# A nanobody against a CRP-like cAMP-binding protein, mutation by mutation

A phenylalanine sits on a strand of the CRP-like cAMP-binding protein of Novispirillum itersonii, in a hydrophobic patch bordered by arginines. A 115-residue nanobody is modelled against this site.

Target sequence: MRPYSDTPSTFERIGPRQYRVREGICLFREGQPGTGAFLIESGRVELTRKIRGSQTLLAVAGPGELIGEMALIDGEPRSATAITTVETILRAIPARDFCSQLQQLDPMTRMILRKMTRLVRRANDTLIFNPSTGQNDVNQ

Starting binder: QVQLQESGGGLVQAGGSLRLSCAVSGISANELLTYWYRQAPGKQRELVAIIDEDGIIIYADSAKGRFTISRDNTKNTVYLQMDNLKPEDTAVYYCNAKREDDSYWGQGTQVTVSS

Predicted complex (target, then binder):
Amino acid sequence: MRPYSDTPSTFERIGPRQYRVREGICLFREGQPGTGAFLIESGRVELTRKIRGSQTLLAVAGPGELIGEMALIDGEPRSATAITTVETILRAIPARDFCSQLQQLDPMTRMILRKMTRLVRRANDTLIFNPSTGQNDVNQ
Amino acid sequence: QVQLQESGGGLVQAGGSLRLSCAVSGISANELLTYWYRQAPGKQRELVAIIDEDGIIIYADSAKGRFTISRDNTKNTVYLQMDNLKPEDTAVYYCNAKREDDSYWGQGTQVTVSS
């Protein structure tokens, strides 16, 4: 029988798809495939991207905000790394549930969402090419 | 009876890769909240990554952007793909799975990364 770990929970299930997450936890990383999105119920998440070896802040997400949706909308890898900066309560939305809801939208709305996602990714790429002049307020 | 069996550990040179497996029996792996932990000699056990029943994945800092958790429901197995391994990744790796109030542990698999 192994001894119990008494390490404090860094990730705790507190309800259906609802999690309490400690400060400093990586929810997803830039370049990884998207497995779901998160609705922030309380707390704070920073979205960052690696530019020339340094992590650059792209956005901060707080209560009521959805993160991680871009990879689910366009099927491209995660555009940013998401890290909690305080204890955060999240509701997870698995990719299959999110994509099921996307399929219920009319084709025009889906096209608009994909276009907006591409515009945000392109704006983030512009910051990389021209960092000395870039101020970028786009979310994920 | 639910059982977890880790495999895939071993000795590897720095910069190499390993894939650890946590084979699940007695229950479907997609009904479990599954964790990978590691414990280096003289250190406390630390979380590496989590995959929940619906495939939601969360990584702890110890994964260092080099590890990927996944699940194959047809093989009833949870994996930890470890790339660009460093000597600091040397540890016994454990899978732990939870369903409601029940918690299950594997025996662990040793990973040793030589310089």

Every structure here, like every gain, loss or tie, is a computational estimate rather than a measurement. Numbering runs sequentially along each chain, not by an antibody scheme. Mutations are always in the binder, and each variant is made from the parent sequence, the best design so far.

## D52Y, I56Q and I57N

Are D52Y, I56Q and I57N together an upgrade? No, they are a large predicted downgrade. In the parent's CDR2, D52 hydrogen-bonds to target Y19, I56 rests against target G36, F38, A92 and P94, and I57 meets target T35. The variant has no reliable pose. Making both isoleucines polar may spoil the packing, but no mutation can be blamed alone.

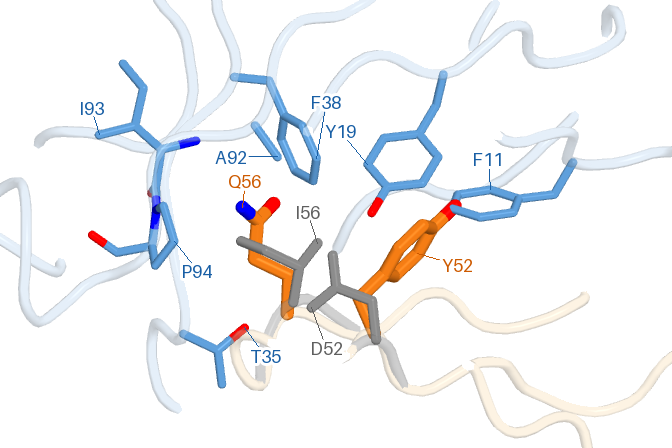
I56Q and D52Y overlaid on the parent's pose, with old side chains gray, new ones orange, and target residues, including Y19, F38 and P94, blue. These views use one predicted model apiece and draw its polar contacts as dashes; a bond that most other predictions lack is treated as absent in the text.

## D52I and E53W

Does the binder attach better after D52I and E53W? No, it is predicted to attach far less well, and its placement becomes uncertain. The new side chains cannot reproduce D52's hydrogen bond to target Y19 or E53's salt bridge with target R13. Either loss could matter, as could tryptophan's bulk.

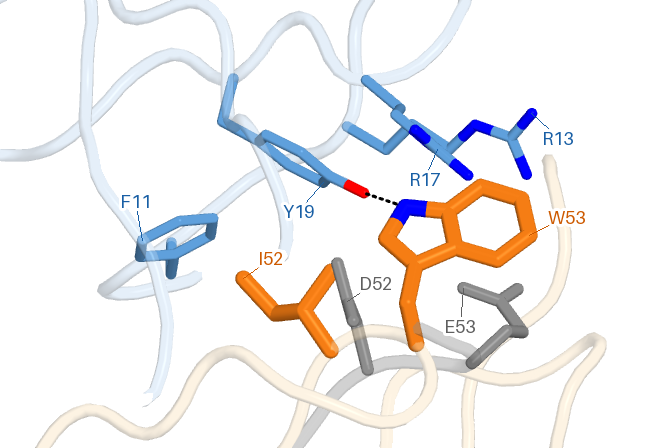
D52I and E53W near target F11, R13, R17 and Y19.

## I56V

Is I56V likely to strengthen binding? No, it is predicted to be about neutral and is not kept. Valine, one carbon shorter, loses target G36 but still reaches F38, A92 and P94, which may be enough. Elsewhere, binder D61 gains a salt bridge with target R29, while binder Y59 loses its backbone hydrogen bond to target C26.

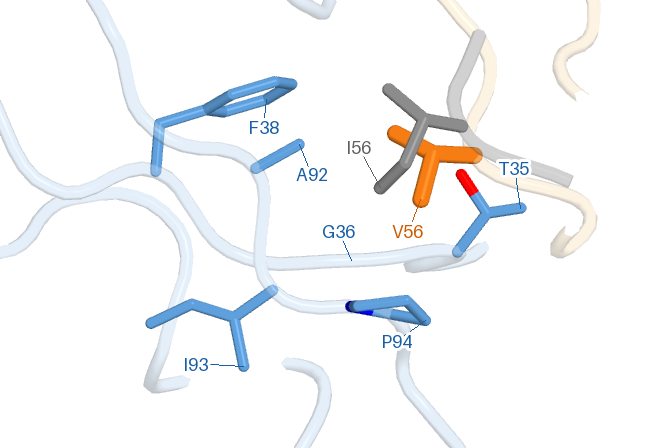
I56V beside target G36, F38, A92 and P94.

## S28A, I57P and I58L

True or false: S28A, I57P and I58L together cost some binding? True, predicted binding falls. In the parent, S28 in CDR1 has no lasting contact, I57 meets target T35, and I58 lies against target F11, L27 and F38. Reshaping CDR2 is a plausible cause, though there is no dependable pose to confirm it.

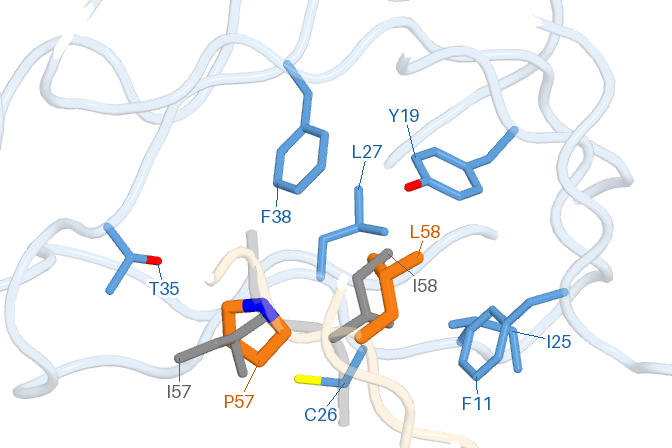
I58L and I57P near target F11, L27, T35 and F38.

## G55T and I58R

Do G55T and I58R leave binding unchanged? No, computed binding drops sharply, with no clear pose. Arginine brings length and charge to I58's hydrophobic spot by target F11. Binder G55 only grazes target T35, but threonine there might also restrict the loop's backbone.

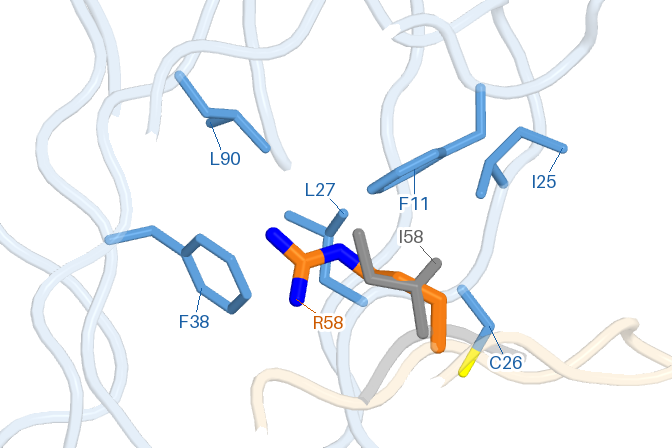
I58R overlaid on the parent's pose, near target F11, L27 and F38.

## D52L

Is D52L an upgrade? Yes, it is a predicted upgrade and becomes the parent sequence. Leucine trades the hydrogen bond to target Y19 for packing against target F11 and Y19, whose rings plausibly suit a nonpolar neighbor.

The pose shifts. Binder L33 reaches target F11, binder Y35 hydrogen-bonds to that residue's backbone, and binder E53 takes over bonding to target Y19. Binder D54's salt bridge with target R96 and Y59's backbone bond with target C26 are lost.

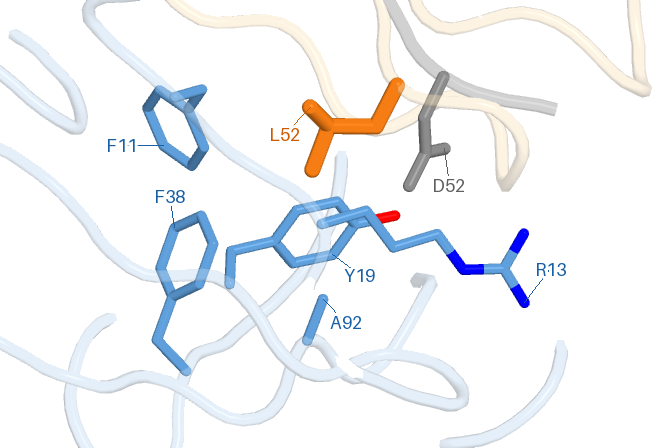
D52L beside target F11 and Y19.

## S28A, L52D and I58A

Does the binder attach better after S28A, L52D and I58A? Yes, it is predicted to, and this becomes the parent sequence. A28 makes no stable contact, D52 again bonds to target Y19, and A58 keeps target F11 while releasing L27.

Another shift restores the links to target R96 and C26 and moves binder L33 from target F11 to R13. Hydrogen bonds from binder E53 to target Y19 and from binder I57's backbone to target T35 disappear. Since aspartate earlier fared worse than leucine, the smaller residue at 58 may drive the gain, but it is never tested alone.

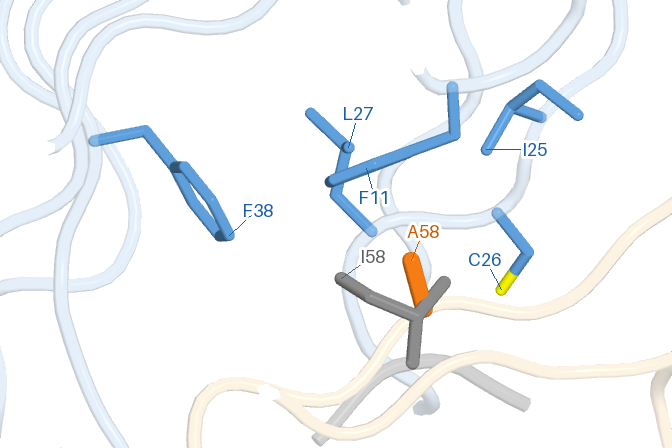
I58A near target F11, C26 and L27.

## I56V, A58Q and Y59N

Are I56V, A58Q and Y59N likely to strengthen binding? No, they are expected to weaken it greatly, and no trustworthy pose emerges. Valine was tolerated earlier, so suspicion falls on the others: glutamine puts a larger, polar group by target F11, and asparagine removes the ring lying against target R29.

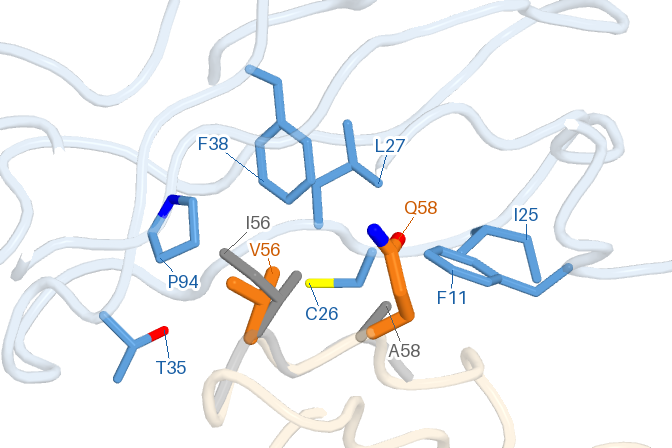
A58Q and I56V overlaid on the parent's pose, near target F11, L27, F38 and P94.

## I57P

True or false: I57P alone costs binding? True, the predicted loss is large. I57 only brushes target L27 and T35, so its contacts do not explain this, and the variant cannot be placed reliably. Proline may constrain the backbone in a way this particular parent cannot accommodate.

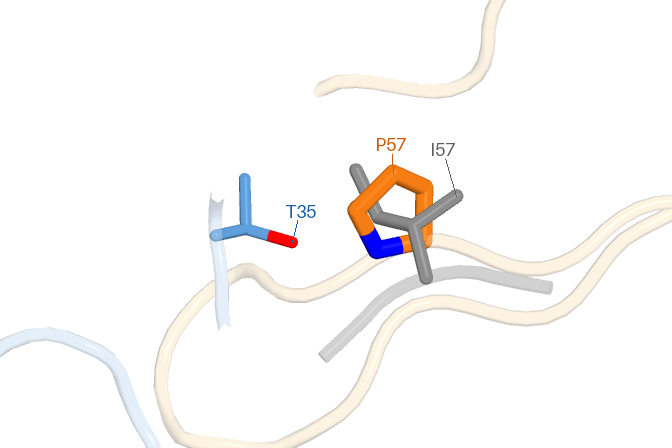
I57P overlaid on the parent's pose, beside target T35.

## A58W

Does A58W leave binding unchanged? No, predicted binding plunges. Alanine's methyl group sits against target F11, whereas the tryptophan variant finds no convincing pose. The large ring system probably lacks room, however hydrophobic its surroundings.

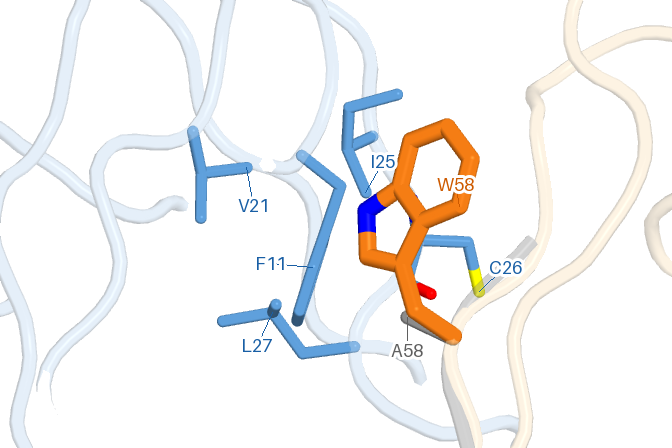
A58W overlaid on the parent's pose, near target F11, I25 and L27.

## E53D, D54N and I56T

Are E53D, D54N and I56T an upgrade? No, they are a steep computed downgrade, with uncertain geometry. They shorten the acid paired with target R13, neutralize the one paired with target R17 and R96, and bring a hydroxyl toward target F38. Each could contribute.

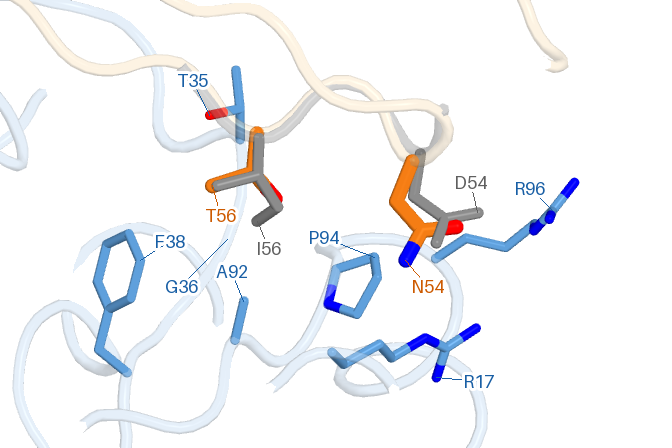
I56T and D54N overlaid on the parent's pose, near target R17, F38 and R96.

## Y35I

Does the binder attach better after Y35I? No, modelled attachment is much poorer. Binder Y35 hydrogen-bonds to the backbone of target F11, and isoleucine has neither the hydroxyl nor the reach to do so. That may be why no well-defined pose remains.

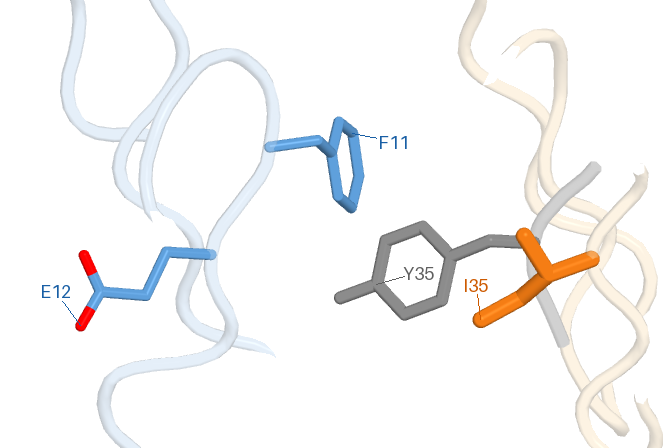
Y35I beside target F11 and E12.

## L33Q, D54I and G55Q

Are L33Q, D54I and G55Q likely to strengthen binding? No, the prediction is far weaker binding. In the parent, L33 leans on target R13, D54 pairs with target R17 and R96, and G55's backbone bonds to target T35. Losing the acid is a reasonable suspect, but combined mutations and an unresolved pose leave the cause open.

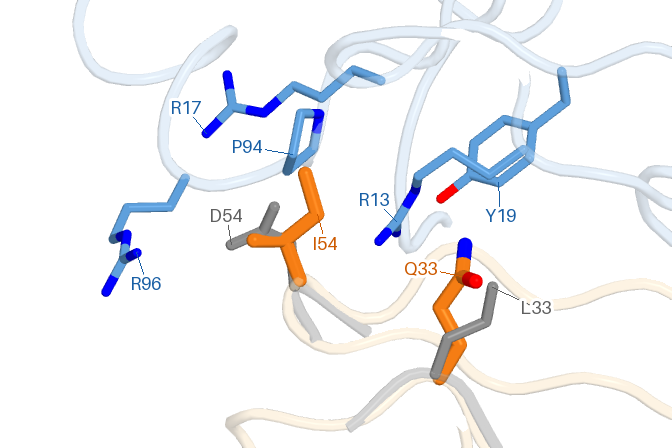
D54I and L33Q overlaid on the parent's pose, near target R13, R17 and R96.

## Y59K

True or false: Y59K costs binding? True, much of the predicted binding goes, along with any clear pose. Y59 lies against target R29 and shares a backbone hydrogen bond with target C26. Lysine could in principle keep that bond, so the likelier problem is swapping a ring for a positive charge beside arginine.

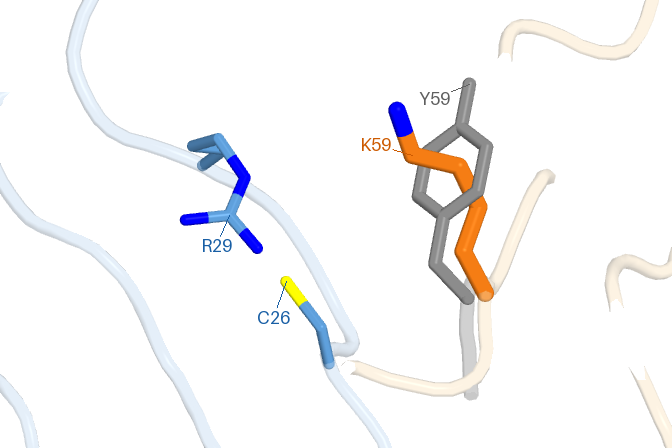
Y59K beside target C26 and R29.

## I56N

Does I56N leave binding unchanged? No, computed binding falls steeply, and the placement is doubtful. I56 covers target G36, F38 and A92. Valine was tolerated here and the similarly sized asparagine is not, which suggests that this patch needs a nonpolar partner.

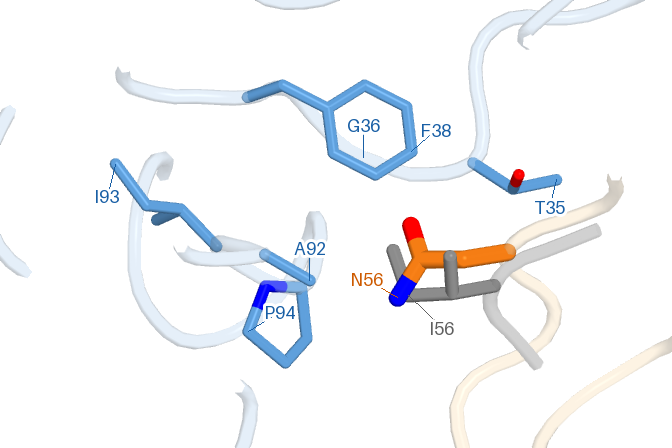
I56N near target G36, F38 and A92.

## D52L and I57P

Are D52L and I57P together an upgrade? Yes, they are a large predicted upgrade, and both enter the parent sequence. L52 nestles against target F11 and Y19, and P57 against target T35. As the pose shifts, binder L33 leaves target R13 for E12 and Y19, and binder Y35 adds packing with target F11. Binder D54 loses target R96, and binder I56 loses target A92.

Proline alone fared badly in the same parent, so its effect depends on position 52. Perhaps leucine seats the loop where a rigid proline fits.

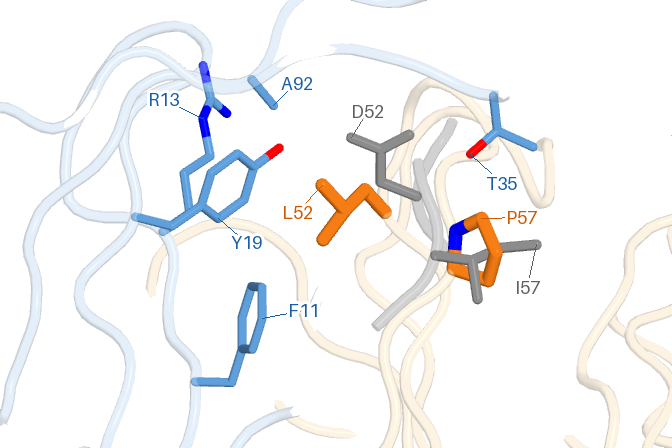
D52L and I57P near target F11, Y19 and T35.

## A28L, L52D and A58L

Does the binder attach better after A28L, L52D and A58L? No, it is expected to attach far less well, with no credible pose. Aspartate removes leucine's packing against target F11 and Y19 and recreates the unfavorable binder pairing of D52 with P57. L58 may also crowd target F11, while A28 has no regular contact to lose.

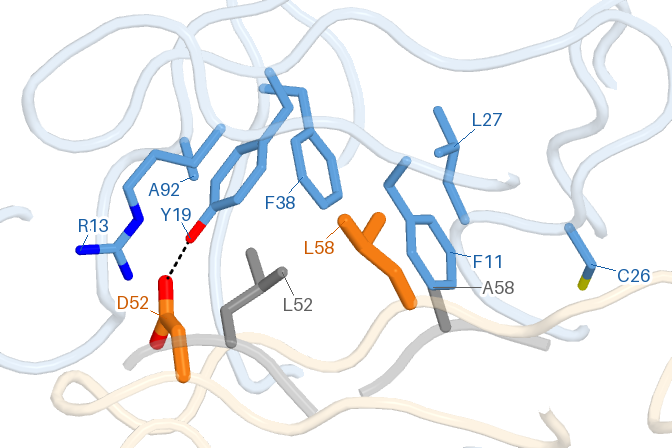
A58L and L52D near target F11, Y19 and L27.

## L33H

Is L33H likely to strengthen binding? No, it is predicted to weaken it severely. L33 fits against target E12 and Y19. Histidine's flat, more polar ring may suit that space poorly, though the variant's pose is too uncertain to tell.

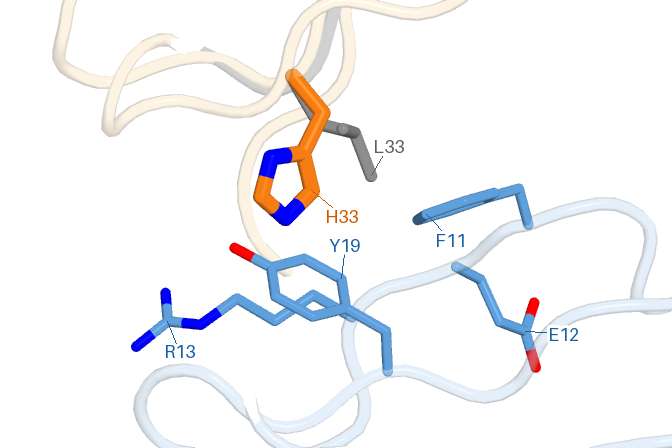
L33H overlaid on the parent's pose, near target E12 and Y19.

## What the predictions favor

The best design carries S28A, D52L, I57P and I58A. It is predicted to bind far better than the start, and its interface is modelled with confidence.

Final binder: QVQLQESGGGLVQAGGSLRLSCAVSGIAANELLTYWYRQAPGKQRELVAIILEDGIPAYADSAKGRFTISRDNTKNTVYLQMDNLKPEDTAVYYCNAKREDDSYWGQGTQVTVSS

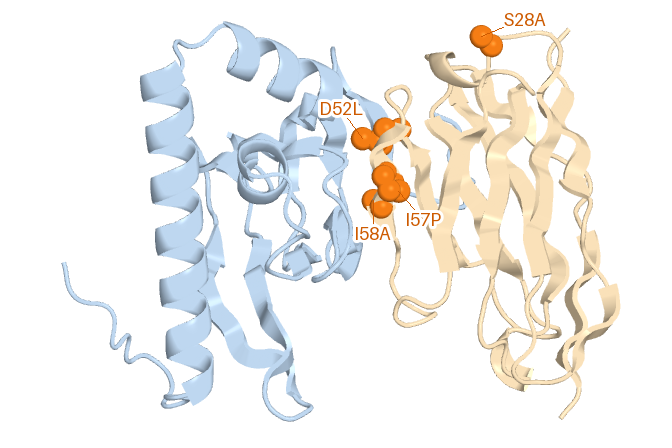
The whole final complex, with the target pale blue, the binder pale orange and the mutated side chains as orange spheres.

The predictions favor surrounding target F11 with nonpolar surface from binder Y35, I50, L52 and A58, with Y35 also bonding to the target backbone. Position 58 does best small, position 56 accepts isoleucine or valine, and position 33 prefers leucine to histidine. Proline at 57 is favored only alongside leucine at 52.

Around the rim, the favored binder keeps acids at 53, 54 and 61, facing target Y19, R17 and R29 respectively, though none is tested alone. It also keeps tyrosine at 59, against target C26 and R29. The predictions argue against a polar residue at 56, bulk or charge at 58, lysine at 59, loss of the tyrosine at 35, and aspartate at 52 combined with proline at 57.